# Minibinder variants against Bacteroidota thioredoxin

Target, thioredoxin from Bacteroidota: MKKLLAFTCIIAISCGLYAQESINKAQFIEKVWDFENDKDAIKLKSKVPVILDFYADWCRPCKMLEPELTALQKDYKGKLIIYRINVDKERNLAALFQASSLPTIFFIDKSGTATYVRGYRTKEELKQMVDTYLITAKKAK

Starting binder: YRRLSPLEQRMLVIFAQIYVVMDRIEEIMEAMGVVDEEYERLARRLEELLRIPDAEAELREVLAEFERLYAEMARRLARQ

Modelled complex:
């Protein structure tokens, strides 16, 4: 009689697929922008627009933002990617993007043009930013 | 929310170059066990420039100064 419940393990693995990756400087260079070699402009490594979420472990509004970002990523699967940057661990990245109040969220389009917002936002508010600055309907051609 | 202007985009890129050079200098200072007074002066000037909306030329000057300091400190380390 073999009644092993592997179902729980599968669910846990699936939940991890939508979690936003927290990245350090080396991963930022590899995955987002190699600012050591791309000296003229922000040049995305990603094939899709990038959202940067600057956070800290002590930041309550940042924790509230996590499920909103998860829902956003799910709605835009394959059309954007979200990275998180811990400002206490990545002080120079935080300074570069002037993430002095938390959360700070950057929206970087394929051309490297950035827009940002400070403070907690719902998924619906974030969706409006994505549709306005990262993915526009006029590009339907 | 705020879209970055072309000037703000250029200054961000220059900031990135400055932090690359600063990180390399800091590695040398750690390896040699020293604190460099010119590095500290340049770092304070950078912090002042972060508060200025149109500091592109000043940031390029600071970048050049950090690059010269790096070259000097790299030569010192190489002699050890």

All structures and binding effects here are computed predictions, and none has been checked by experiment.

## V13L

Binder V13, in helix 1, rests against target W33, K39, D40 and A41. Leucine is predicted to impair binding severely relative to the starting design, which stays the current lead. No reliable bound arrangement emerges, suggesting that this target loop has little room for a longer side chain.

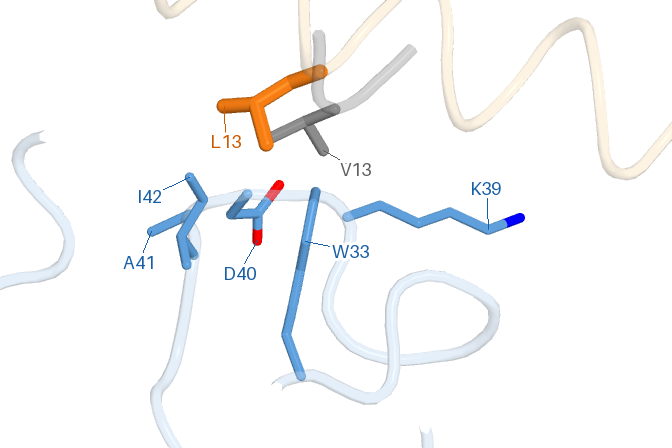
V13L near target W33 and K39–I42, with the old side chain gray, the new one orange and target residues blue. Each close-up shows one of several predicted models, with close polar atoms joined by dashes; the text counts only contacts that most of the models share.

## R3V

In the binder's N-terminal loop, R3 forms a salt bridge with target D109, hydrogen-bonds to T115 and touches T113 and Y133. The valine variant ranks lower and is dropped. Valine touches target T115 and Y133 but cannot replace arginine's polar interactions, a likely reason for the decline.

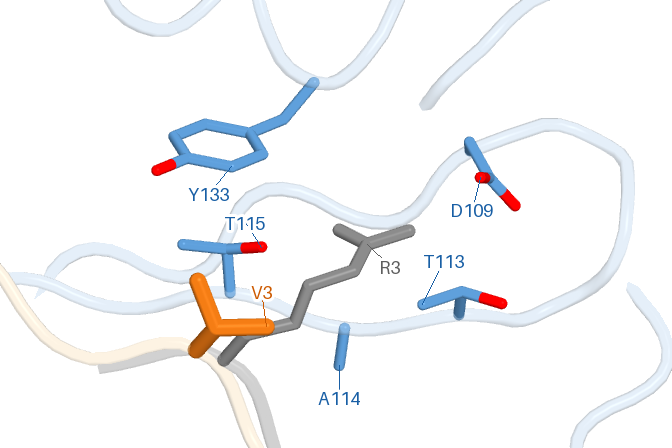
R3V beside target D109, T113, T115 and Y133.

## Y1P

The binder's first residue, Y1, lies against target V117, M129 and Y133. With proline, the design is predicted to bind much more tightly and becomes the current lead. Proline keeps only the V117 and Y133 contacts, so the benefit may come from its rigid ring restraining the end of the loop.

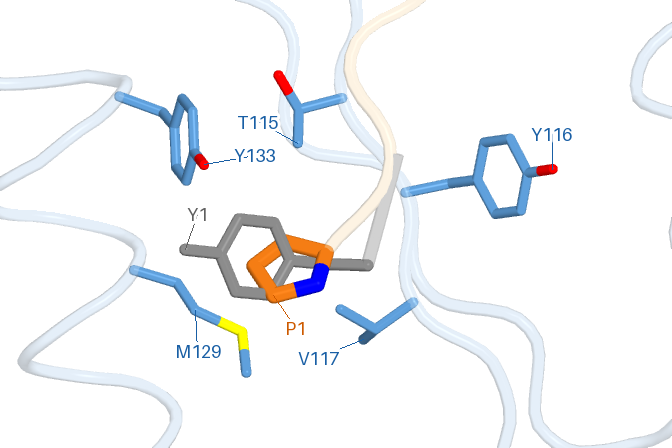
Y1P beside target V117, M129 and Y133.

## Q17P

Binder Q17, in helix 1, hydrogen-bonds to the target's F35 backbone and touches K39. Proline is predicted to destabilize the complex greatly and is not kept. It makes no lasting target contact and, lacking a backbone NH, probably disrupts the helix as well.

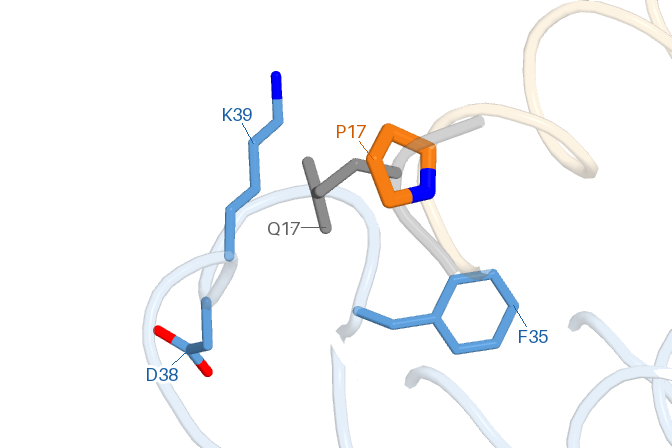
Q17P near target F35, D38 and K39.

## L4V/V13H

Binder loop residue L4 shares a backbone hydrogen bond with target A114 and touches Y116, while binder V13 meets target W33 and K39–A41. This variant ranks far below the current lead, with no dependable binding mode. Crowding at position 13 would fit the V13L result, though L4V may also contribute.

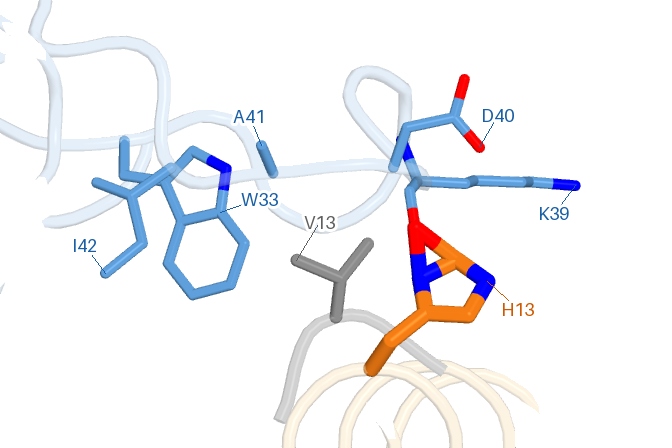
V13H near target W33 and K39–I42.

## P1M

Binder P1 sits against target V117 and Y133. The methionine variant is expected to be a weaker binder, so proline stays. Methionine keeps both contacts and also reaches target T115 and M129. As with tyrosine, wider contact seems to be worth less here than proline's rigidity.

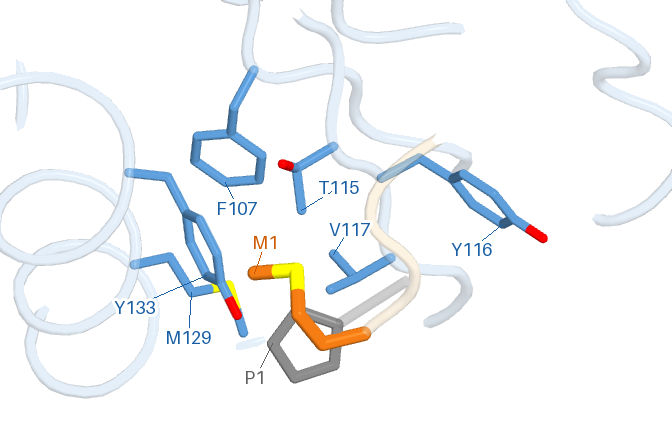
P1M beside target T115, V117, M129 and Y133.

## A16M

Binder A16 points from helix 1 toward target W33, F35 and L96. Methionine is predicted to impair binding greatly and is discarded. It additionally reaches target F28 and F97, but binder L12 loses target L96 and binder Y19 loses target A95. The extra bulk may shift the helix, even though the chemistry suits a hydrophobic patch.

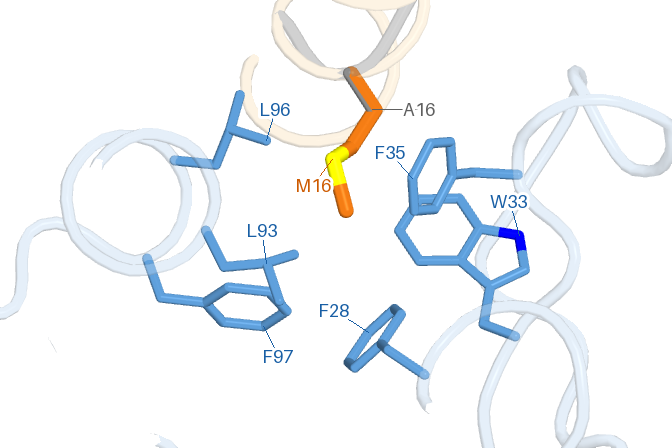
A16M among target F28, W33, F35, L96 and F97.

## V13G/Y19F

On helix 1, binder V13 contacts target W33 and K39–A41, and binder Y19 contacts target N92 and A95. The pair is predicted to bind much more weakly than the current lead. Glycine only grazes target W33 and K39, phenylalanine meets A95 and L96, and binder Q9 loses its hydrogen bonds to the target. A gap at position 13 is a plausible cause, although the mutations are not separated.

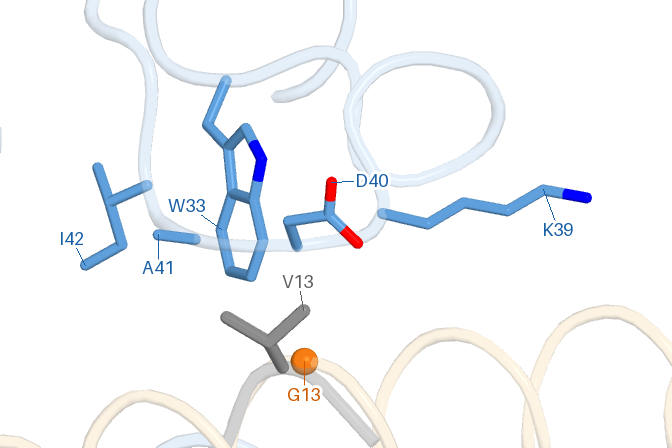
V13G near target W33 and K39–I42.

## R2Y/R3V/V20Y

Binder R2 lies on target Y116 and pairs with its backbone, while binder R3 forms a salt bridge with target D109 and touches T113. Binder V20, in helix 1, meets target F35 and E36. The variant ranks lower and is set aside. Position 2 keeps its contacts, V3 moves to target T115 and Y133, and Y20 retains only E36. Since R3V alone also ranks lower, the missing salt bridge probably contributes.

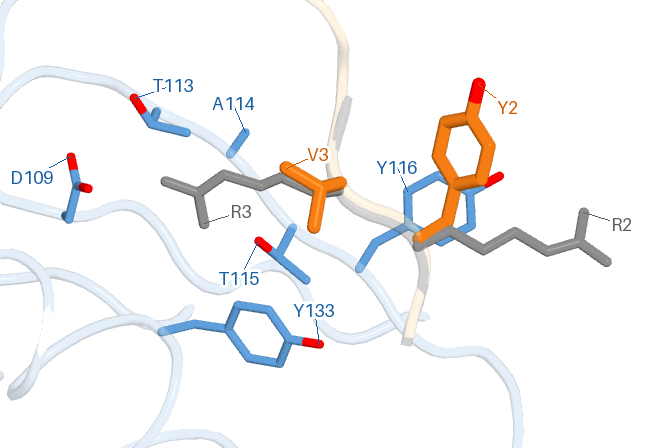
R2Y/R3V beside target D109, T115, Y116 and Y133.

## P1L/A16V

Binder P1 touches target V117 and Y133, and binder A16 touches target W33, F35 and L96. Together the mutations are predicted to destabilize the complex severely, and neither is kept. The binder cannot be placed with confidence. Lost rigidity at position 1 and crowding at position 16 could both play a part.

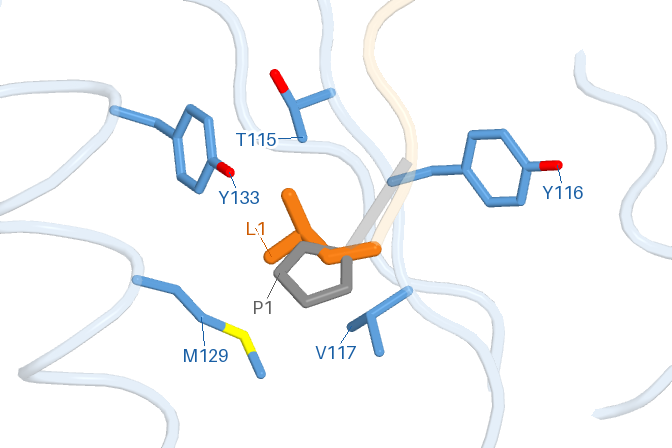
P1L beside target V117, M129 and Y133.

## F15R/Y19F

In helix 1, binder F15 leans on target L96, and binder Y19 on target N92 and A95. This pair is predicted to improve binding, and both mutations join the current lead. Arginine still touches target L96, hydrogen-bonds to its backbone and reaches Q98, while phenylalanine adds L96 to its contacts. The backbone of binder L50 also gains a hydrogen bond to target Q98. New polar bonds and fuller cover of L96 may both help, but neither mutation is tested alone.

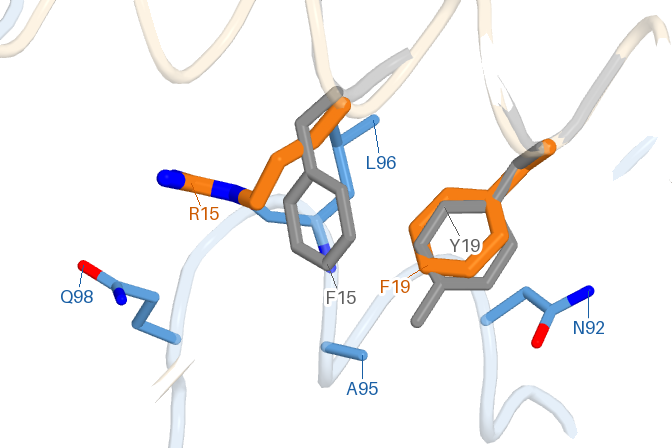
F15R/Y19F against target N92, A95, L96 and Q98.

## R2H/M32L/L46F

Binder R2 contacts target Y116 and bonds to its backbone, whereas binder M32 (helix 1) and L46 (helix 2) have no persistent target contact. The variant is expected to be a stronger binder and becomes the current lead. Histidine keeps the same interactions, and the other two positions remain off the interface. Binder R3 gains contact with target T115, while binder R15 loses its packing against target L96. These small shifts do not explain the gain.

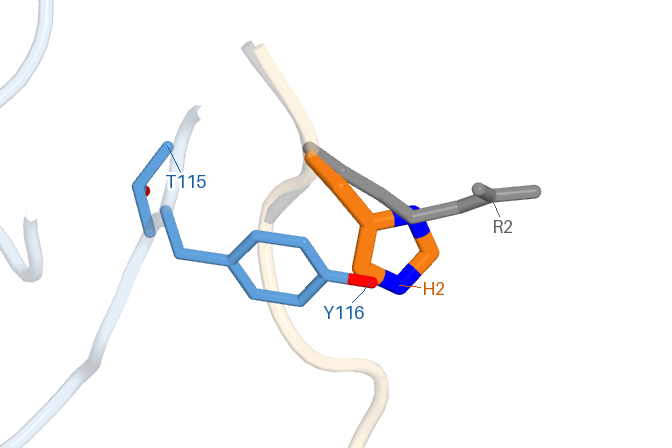
R2H beside target T115 and Y116.

## Q17R/D23E/L50M

Binder Q17 bonds to the target's F35 backbone and touches K39. Binder D23 (helix 1) forms a salt bridge with target K25, and the backbone of binder L50 (helix 2) bonds to target Q98. Predicted binding is essentially unchanged, so the current lead stands. The K25, K39 and Q98 interactions survive, which may explain the tolerance, although R17 loses the F35 bond and E23 sits near the like charge of target E36.

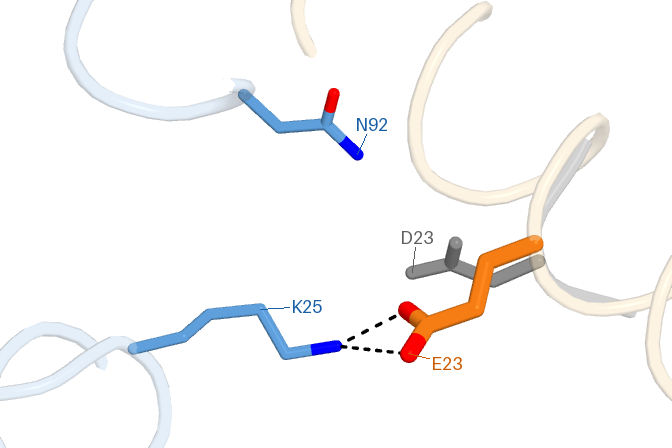
D23E near target K25 and N92.

## L12F/Q17H

Binder L12, in helix 1, nestles among target W33, I42, L96 and F97, while binder Q17 engages target F35 and K39. The variant ranks far lower and is dropped. Both new residues keep those partners, and histidine adds a bond to the target's D38 backbone, though binder R15 loses target Q98. The contacts do not explain so large a decline, but phenylalanine may fit the pocket poorly.

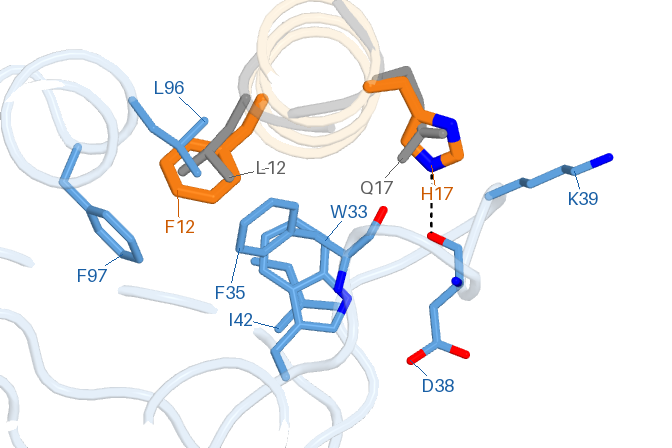
L12F/Q17H among target W33, F35, D38, I42, L96 and F97.

## L4N/R15H/Q17S

Binder L4 touches target F106, A114 and Y116 and pairs with the A114 backbone. Binder R15 and Q17 bond to the backbones of target L96 and F35 and touch Q98 and K39, respectively. The combination is predicted to bind more weakly and is not carried forward. Asparagine retains only the A114 interactions, and the other two residues merely brush the target. Lost hydrophobic contact and lost hydrogen bonds could each be responsible.

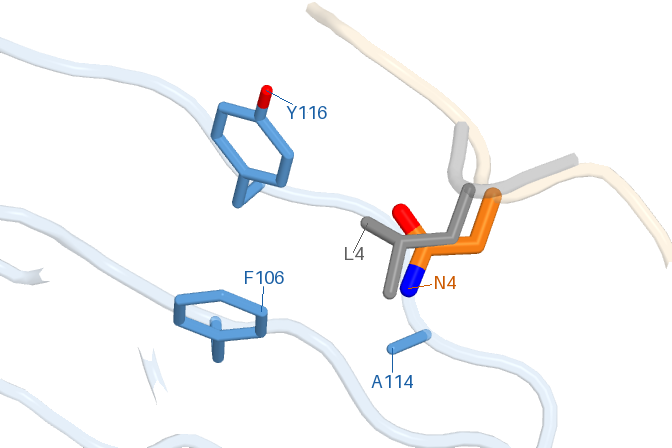
L4N beside target F106, A114 and Y116.

## L12H/V13H

Binder L12 contacts target W33, I42, L96 and F97, and neighboring V13 contacts target W33, D40 and A41. The two histidines are predicted to impair binding severely, leaving the current lead in place. No trustworthy complex results, plausibly because bulky polar rings suit this snug, largely hydrophobic site poorly.

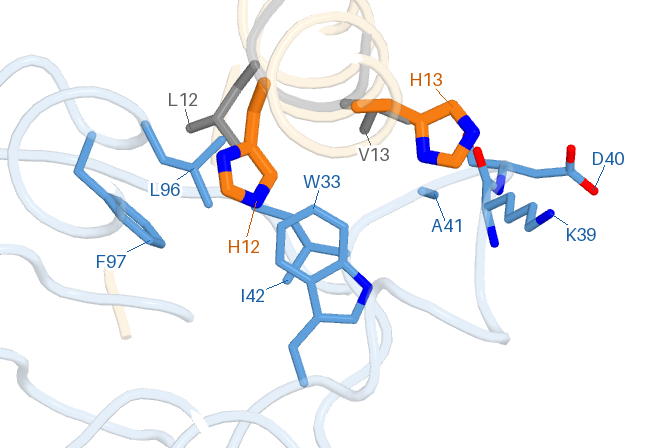
L12H/V13H laid onto the current lead's pose, near target W33, I42, L96 and F97.

## Q9F/A16V/Q17K

Binder Q9, in helix 1, hydrogen-bonds to the target backbone at G112 and A114. Binder A16 meets target W33, F35 and L96, and binder Q17 engages target F35 and K39. This variant is expected to be a much weaker binder and is discarded. Phenylalanine lies along target G112–A114 without the hydrogen bonds, valine trades L96 for F28, and lysine touches F35 while bonding to the K39 backbone. Lost anchoring at position 9 and added bulk at 16 are both plausible causes.

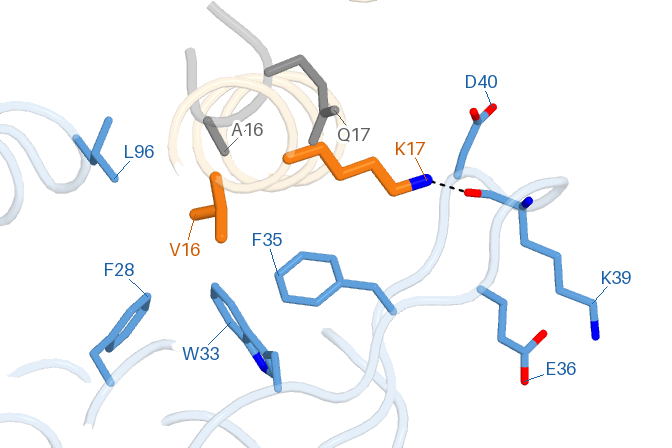
A16V/Q17K near target F28, W33, F35, K39 and L96.

## Y1P/R2H/F15R/Y19F/M32L/L46F

The best design overall carries these six mutations. It is predicted to bind much more tightly than the starting design, with a confidently modeled interface.

Final binder: PHRLSPLEQRMLVIRAQIFVVMDRIEEIMEALGVVDEEYERLARRFEELLRIPDAEAELREVLAEFERLYAEMARRLARQ

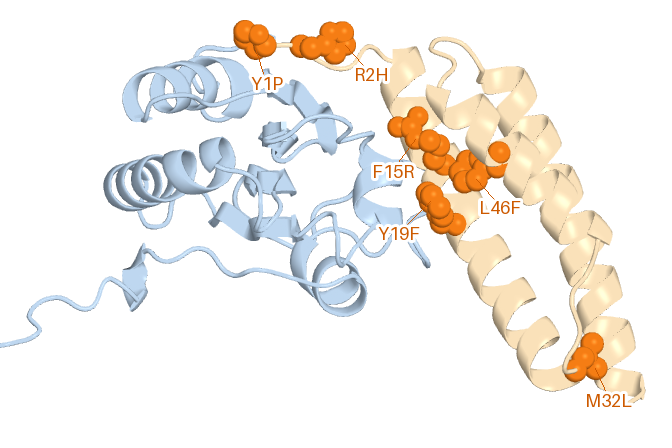
The final complex, with the target pale blue, the binder pale orange and the mutated side chains as orange spheres.

## What this target wants from a binder

The predictions favor a closely fitted hydrophobic center on helix 1, with binder L12, V13 and A16 gathered around target W33 and the adjoining F35, I42, L96 and F97. Size appears critical: leucine at 13 or methionine at 16 is enough to rank a design far lower.

Around this center, the favored design reaches the target backbone with polar side chains at binder Q9, R15 and Q17, and uses hydrophobic F19 and V20 to cover target L96 and F35. R15 and F19 are supported as a pair. Either acidic residue at binder position 23 can pair with target K25.

In the binder's N-terminal loop, the predictions favor proline at 1, arginine at 3 for target D109, and leucine at 4, with the backbones of positions 2 and 4 bonded to target Y116 and A114.

They argue against extra bulk at 13 or 16, proline at 17 and valine at 3. Combinations with rings at 12, glycine at 13 or phenylalanine at 9 also rank far lower. Touching more target residues does not by itself improve predicted binding.